# Editing a minibinder against an MmcQ/YjbR family protein

The target is an MmcQ/YjbR family DNA-binding protein from Xanthomonadales.

Target sequence: MDQTTLHAWLDPLPGVSHDIKWQDDLVYMVAGKMFAVYCFQGKNHGQISFKVEETRFLELTDQPHVIPAPYMARAHWVSVLPSAAWSPAEFKKVLLHAYQLVRARLPKKTQRELGAN

Starting binder: MFDSLSEKDQDFVLMFIGKLEEKGFTADDFEKFLKGDALSDDAYDLAFDIISAHGLTPDEFFSRYA

Predicted structure:
């Protein structure tokens, strides 16, 4: 997984932006609300963290090399370690779902402004 | 723990709480954030943005203030 692949998947989504935060993290947001983080350098290099449904949190964190996200577990974020060996298809599925979860929590007016796309 | 912080660190904590209060959160939400208690997604997003704007990583912030 790399930044070029994430940009290709996520930048086209309505309302998506990205920024570098906390020195080492590429942060994806919908209407300014975080839904995914890629650590591109430093001690956590290669970790991908994202929002999940509460009902999926325990299931996902029970898998090898998938952990509760540091400091964000109570918000139902998980981190996938690079050792998890997930396929690109698995990552694309969970990252698109994280986008939809956070988008669905936006004010209804904002959701309508993001449109039918 | 507040009283044992340096003046710079005390000023940062007061500014942090002030920014939370500007968005309708409370000093109690700051305490919950430090303890790892449940907060709304908006409170988490704001708290981590404040940390980033101050030039800290989450590890540095929690080591220093939690």
């Amino acid at each position: 997984m790399d930044q070029t692949t994430l940009h290709a998947w996520l930048d086209p989504l309505p309302g998506v932006s990205h920024d570098i935060k906390w020195q080492d993290d590429l942060v994806y947001m919908v209407a300014g609300k975080m839904f995914a983080v890629y650590c591109f350098q430093g001690k956590n290099h290669g970790q991908i963290s994202f929002k999940v449904e509460e009902t999926r949190f325990l299931e996902l964190t029970d898998q090898p090399h998938v952990i509760p996200a540091p400091y964000m577990a109570r918000a139902h974020w998980v981190s996938v370690l690079p050792s998890a060996a997930w396929s690109p298809a698995e990552f694309k599925k969970v990252l698109l779902h994280a986008y939809q979860l956070v988008r669905a929590r936006l004010p209804k007016k904002t959701q309508r402004e993001l449109g039918a796309n | 723990m507040f009283d044992s912080l340096s003046e710079k660190d005390q000023d940062f904590v007061l500014m942090f709480i002030g920014k939370l209060e500007e968005k309708g959160f409370t000093a109690d939400d700051f305490e919950k954030f430090l303890k790892g208690d449940a907060l709304s997604d908006d409170a988490y997003d704001l708290a981590f943005d404040i940390i980033s704007a101050h030039g800290l990583t989450p590890d540095e912030f929690f080591s220093r203030y939690a």

All structures and binding effects here are computed, and none is measured.

## Phenylalanine 48 to lysine, leucine 56 to valine

Q: How do these binder edits affect predicted binding?

A: Negatively. Binder Phe48 originally rests against target Trp22 and Met72 and forms a backbone hydrogen bond with Trp22, which Leu56 only grazes. The variant cannot be placed confidently. Charged lysine probably suits this hydrophobic patch poorly, though either edit could be responsible.

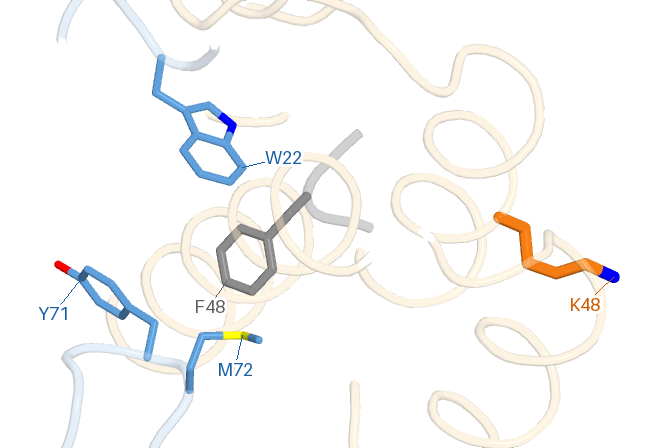
Phenylalanine 48 to lysine, overlaid on the earlier pose near target Trp22, Tyr71 and Met72 (old side chain gray, new orange, target blue). Throughout, dashed lines are the polar contacts of just the one model drawn; the discussion ignores those that don't recur across predictions.

## Tyrosine 44 to tryptophan, leucine 56 to isoleucine

Q: Is this variant predicted to bind more strongly or weakly than the current lead, the starting design?

A: Much more weakly. Binder Tyr44 lies against target Met72 and Ala75 in the lead, but the variant has no reliable pose. Tryptophan may fit badly there, though the change at 56 could also matter.

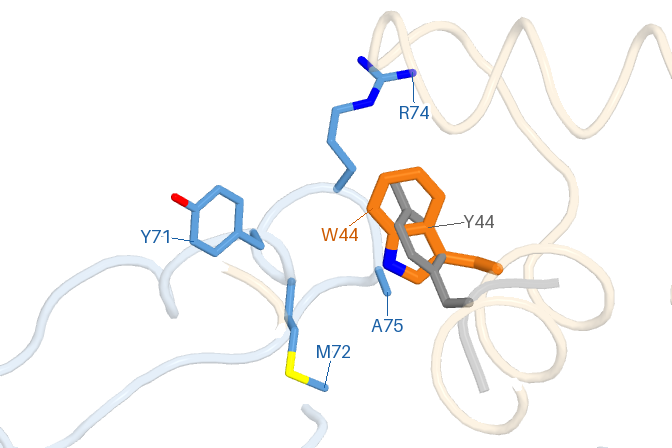
Tyrosine 44 to tryptophan, with target Tyr71, Met72, Arg74 and Ala75.

## Serine 52 to aspartate

Q: Is this binder edit a help, a hindrance or neither for predicted binding?

A: A large help, and the variant becomes the current lead. Serine touches target Trp22. Aspartate keeps that contact, hydrogen-bonds to Trp22's backbone and reaches target Lys21. Its negative carboxylate plausibly suits both the backbone NH and the positive lysine.

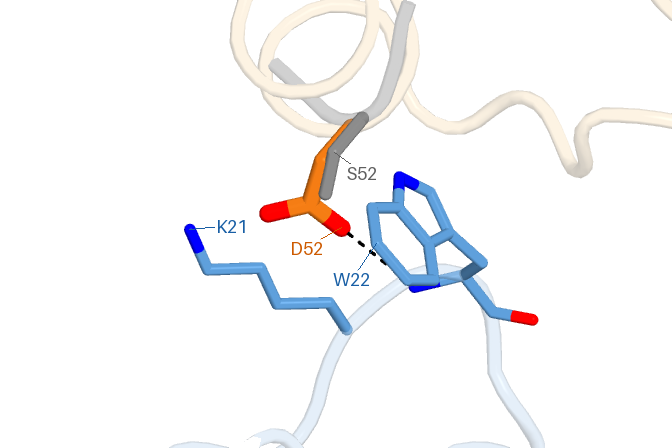
Serine 52 to aspartate, with target Lys21 and Trp22.

## Phenylalanine 48 to tryptophan, phenylalanine 62 to leucine

Q: Could these edits boost the binder's affinity?

A: No, predicted binding drops sharply. In the lead, binder Phe48 nestles among target Trp22, Met34 and Met72, while Phe62 meets target Tyr71. No dependable pose remains. Crowding at 48, a lost ring at 62, or both could explain this.

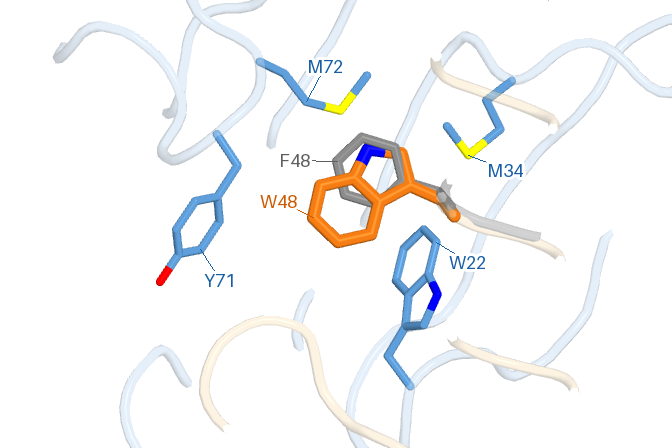
Phenylalanine 48 to tryptophan, with target Trp22, Met34, Tyr71 and Met72.

## Lysine 23 to asparagine, aspartate 37 to glutamate

Q: How do these binder edits rate for binding?

A: Beneficial, by prediction, and both join the lead. Binder position 23 has no lasting target contact, and 37 only brushes target Arg74, before and after. Binder Gly36 gains a backbone hydrogen bond to Arg74, so the loop may settle more favorably, but neither edit can be credited alone.

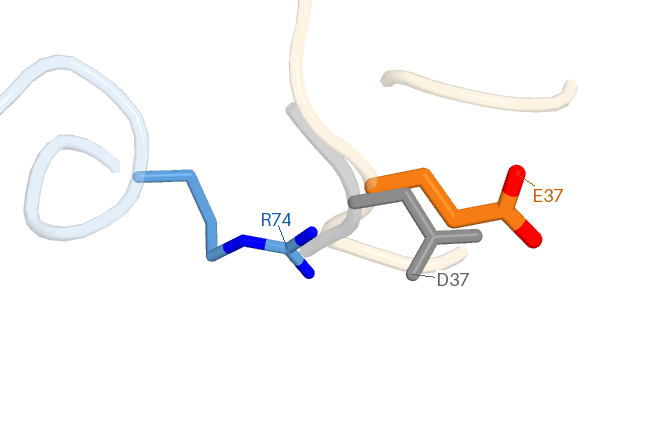
Aspartate 37 to glutamate, with target Arg74.

## Serine 63 to glutamate

Q: What does this binder edit do to predicted binding?

A: Very little, so the lead keeps serine. Neither side chain engages the target consistently, which probably leaves the added charge without a partner.

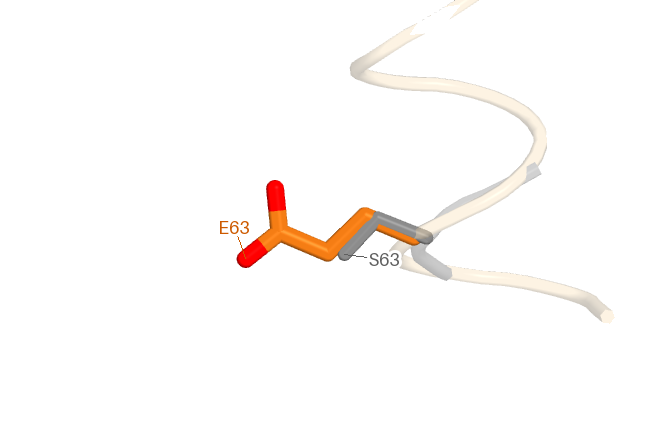
Serine 63 to glutamate, with no target residue close enough to draw.

## Aspartate 41 to serine, phenylalanine 62 to tyrosine

Q: Is this variant expected to be a stronger or weaker binder than the current lead?

A: Far weaker. Binder Asp41 forms salt bridges with target Lys51 and Arg105, and Phe62 leans on target Tyr71, whereas the variant's placement is uncertain. Neutral serine cannot replace those charge pairs, a plausible cause, though the new hydroxyl at 62 may contribute.

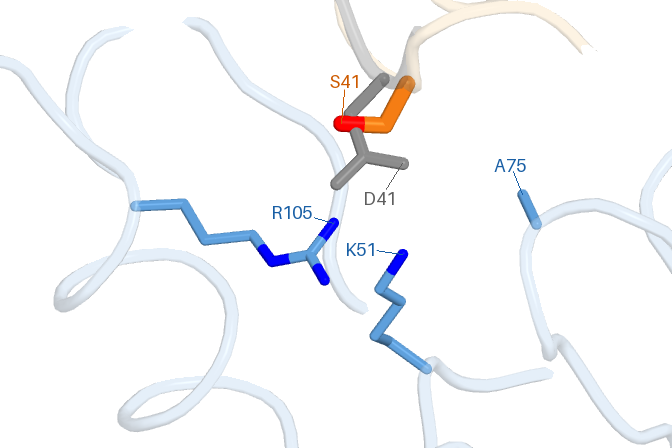
Aspartate 41 to serine, overlaid on the earlier pose near target Lys51, Ala75 and Arg105.

## Aspartate 45 to asparagine, alanine 53 to lysine

Q: What is the verdict on these binder edits: help, hindrance or neither?

A: A predicted help, and both are carried forward. Like aspartate, binder Asn45 touches target Lys33 and hydrogen-bonds to target Met34's backbone, though it no longer packs against Met34. Position 53 stays clear of the target. These contacts do not explain the gain.

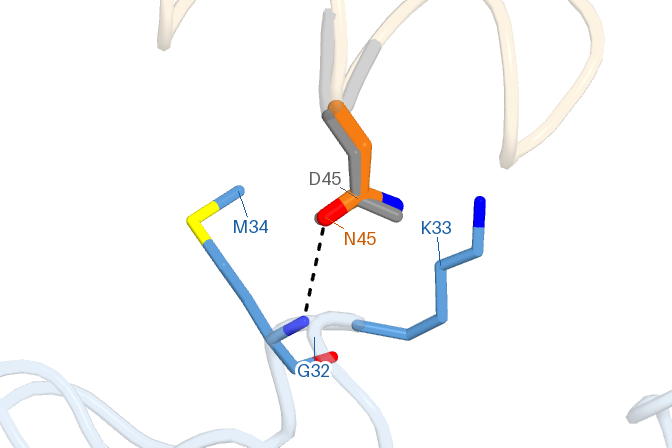
Aspartate 45 to asparagine, with target Gly32, Lys33 and Met34.

## Glycine 36 to tryptophan, aspartate 52 to tyrosine

Q: Might these edits strengthen the binder's hold?

A: No, they are predicted to weaken it greatly. Binder Trp36 touches target Tyr71 but gives up glycine's backbone hydrogen bond to target Arg74. Binder Tyr52 still meets target Lys21 and Trp22, but lacks the Lys21 salt bridge and Trp22 backbone bond that aspartate makes in the lead. Binder Asp49 also loses its salt bridge to Lys21. Extra bulk apparently cannot replace these polar links.

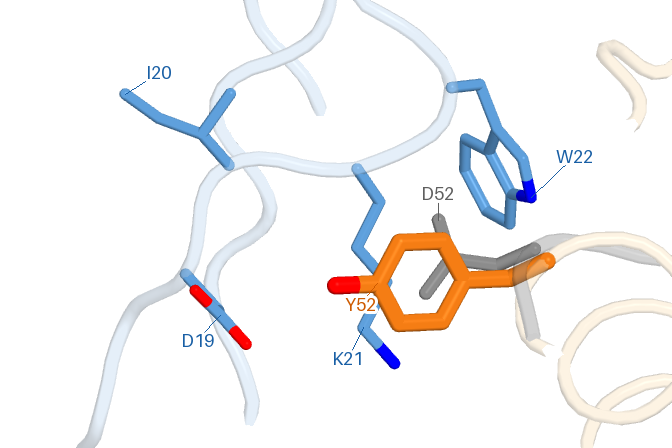
Aspartate 52 to tyrosine, with target Asp19, Ile20, Lys21 and Trp22.

## Aspartate 52 to serine, proline 58 to leucine

Q: How does this pair of binder edits rate?

A: Very harmful to predicted binding. Binder Ser52 forfeits the salt bridge to target Lys21 and the hydrogen bond to target Trp22's backbone. Leu58, like proline, contacts target Trp22 and Tyr71. Binder Ile51 reaches Trp22 as Thr57 leaves it, and Gly55 gains a backbone hydrogen bond to target Gln23. Undoing the earlier gain at 52 probably accounts for much of the decline.

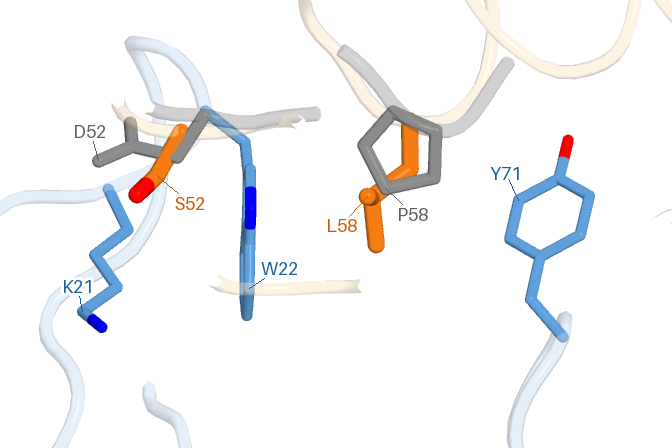
Aspartate 52 to serine and proline 58 to leucine, with target Lys21, Trp22 and Tyr71.

## Aspartate 52 to phenylalanine

Q: How is predicted binding affected by this binder edit?

A: Very negatively, and no convincing pose emerges. Phenylalanine can neither pair with target Lys21's charge nor accept a hydrogen bond from target Trp22's backbone. Together with the serine and tyrosine variants, this suggests the position needs aspartate's carboxylate.

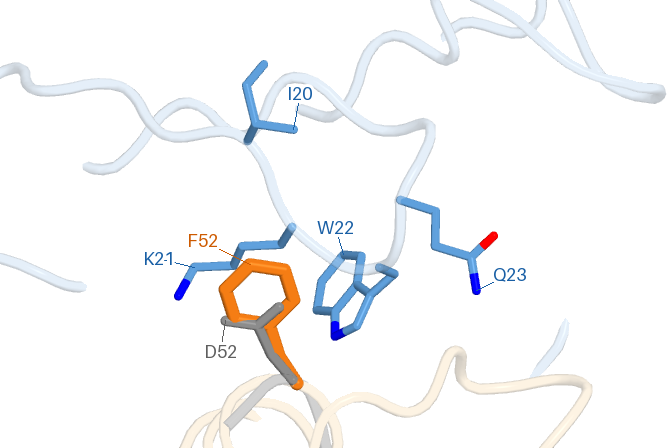
Aspartate 52 to phenylalanine, overlaid on the earlier pose near target Ile20, Lys21, Trp22 and Gln23.

## Asparagine 45 to glutamate, phenylalanine 62 to valine

Q: Is predicted binding stronger or weaker than the current lead's?

A: Much weaker. Binder Glu45 keeps asparagine's contacts with target Lys33 and Met34's backbone, and adds packing against Met34. Val62 still touches target Tyr71, but binder Asp49 loses its salt bridge to target Lys21. Valine may cover Tyr71 less well than a ring, though the edits' effects cannot be separated.

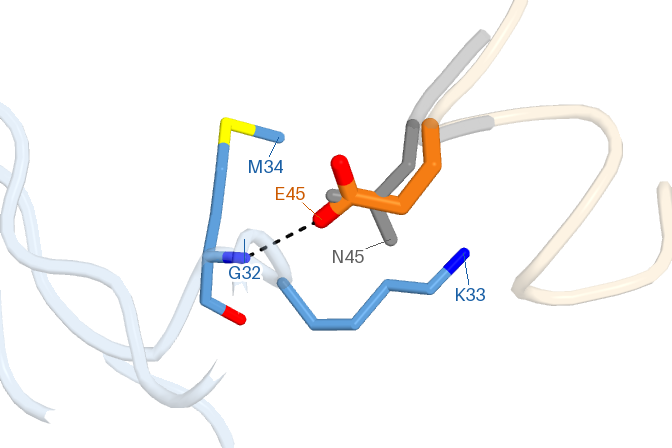
Asparagine 45 to glutamate, with target Gly32, Lys33 and Met34.

## Tyrosine 44 to phenylalanine, glutamate 60 to leucine

Q: Do these binder edits help, hinder or do neither?

A: They greatly hinder predicted binding. Binder Phe44 retains tyrosine's contacts with target Met72 and Ala75, and position 60 has no regular target partner either way. Binder Phe48 slips off target Tyr71, but the contacts hardly explain so large a fall.

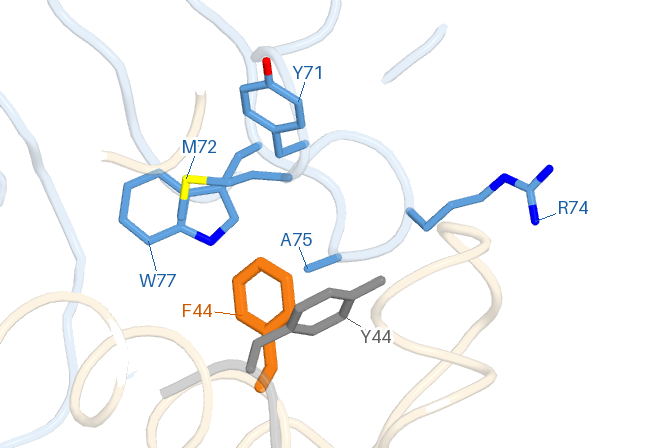
Tyrosine 44 to phenylalanine, with target Tyr71, Met72, Arg74, Ala75 and Trp77.

## Tyrosine 44 to leucine, asparagine 45 to glutamine

Q: Could this pair raise the binder's affinity?

A: No, it is predicted to lower it. Binder Leu44 trades target Met72 and Ala75 for Arg74. Gln45 preserves asparagine's contacts and also packs against target Met34, which binder Phe48 leaves. Binder Lys32, Phe33 and Glu37 gain backbone hydrogen bonds to Arg74, apparently too little to offset the lost packing.

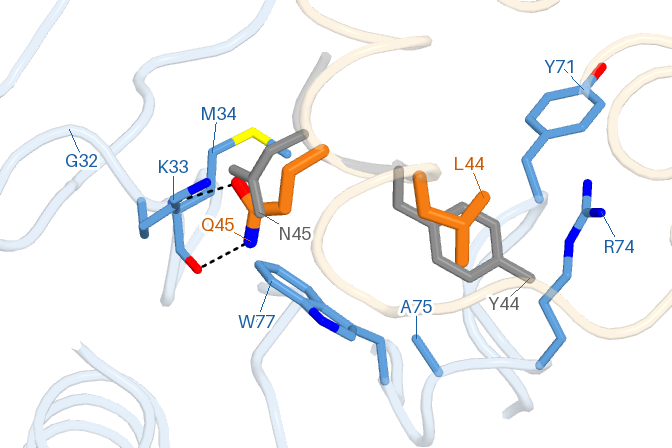
Tyrosine 44 to leucine and asparagine 45 to glutamine, with target residues including Lys33, Met34, Arg74 and Ala75.

## Proline 58 to serine, aspartate 59 to asparagine

Q: How do these binder edits rate for predicted binding?

A: Strongly harmful. Binder Ser58 keeps proline's contact with target Tyr71 but loses target Trp22. Asn59 still hydrogen-bonds to Tyr71 but no longer packs against it. Thinner coverage of these aromatic rings may be the cause, and the lost negative charge could also matter.

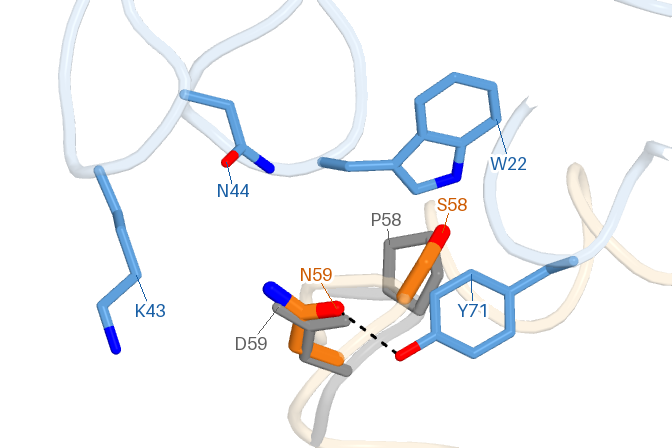
Proline 58 to serine and aspartate 59 to asparagine, with target Trp22, Lys43, Asn44 and Tyr71.

## Tyrosine 44 to leucine, asparagine 45 to glutamate

Q: How does predicted binding respond to these binder edits?

A: Negatively. Binder Leu44 keeps target Met72 and swaps Ala75 for Arg74, while Glu45 adds packing against target Met34 to asparagine's contacts. Binder Lys32, Phe33 and Glu37 again gain backbone hydrogen bonds to Arg74, but Phe48 loses Met34 and Thr57 loses target Trp22. Both Leu44 variants thus suggest that extra bonds to Arg74 do not make up for disturbed packing.

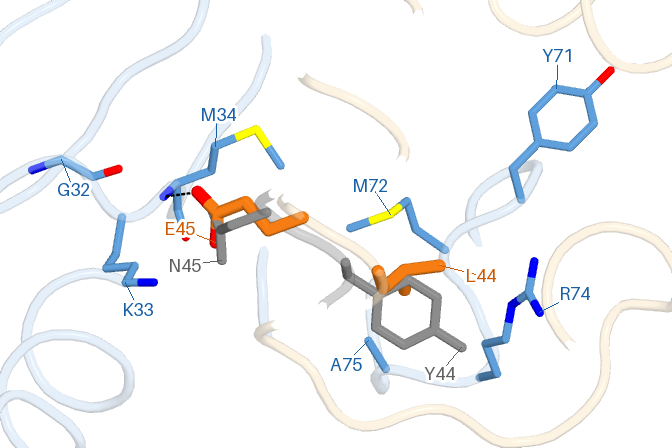
Tyrosine 44 to leucine and asparagine 45 to glutamate, with target residues including Lys33, Met34, Met72 and Arg74.

## What the target wants from a binder

The best design carries serine 52 to aspartate, lysine 23 to asparagine, aspartate 37 to glutamate, aspartate 45 to asparagine and alanine 53 to lysine. Its interface is modelled confidently, and its predicted binding far exceeds the starting design's.

Final binder: MFDSLSEKDQDFVLMFIGKLEENGFTADDFEKFLKGEALSDDAYNLAFDIIDKHGLTPDEFFSRYA

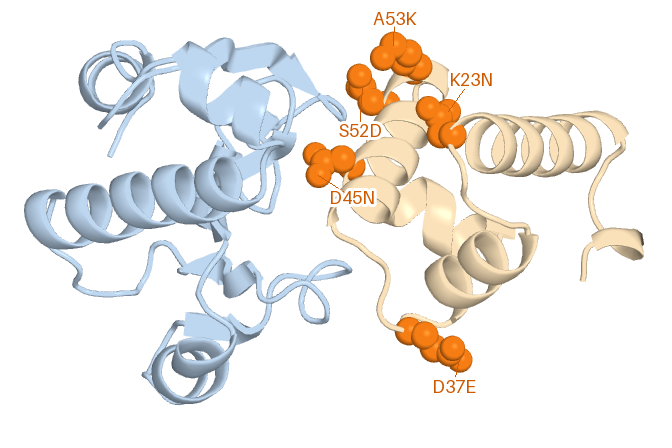
The final complex, with the target pale blue, the binder pale orange and side chains that differ from the start as orange spheres.

The predictions favor a hydrophobic center flanked by acidic side chains. Binder Phe48 lies against target Trp22, Met34, Tyr71 and Met72, and Tyr44 covers Met72 and Ala75. Binder Pro58 meets Trp22 and Tyr71, while Asp59 and Phe62 also engage Tyr71.

Around them, binder Asp41 pairs with target Lys51 and Arg105, Asp42 with Lys33, and Asp49 and Asp52 with Lys21. Hydrogen bonds join binder Asp52 and Asn45 to the backbones of target Trp22 and Met34, respectively, and binder Gly36's backbone to target Arg74.

Aspartate at 52 has the clearest support, because single edits test it, and the predictions disfavor serine or an aromatic ring there. They also discourage removing the charge at 41 or replacing Tyr44, Phe48, Pro58 or Phe62, even with similar side chains, although that evidence comes only from paired edits.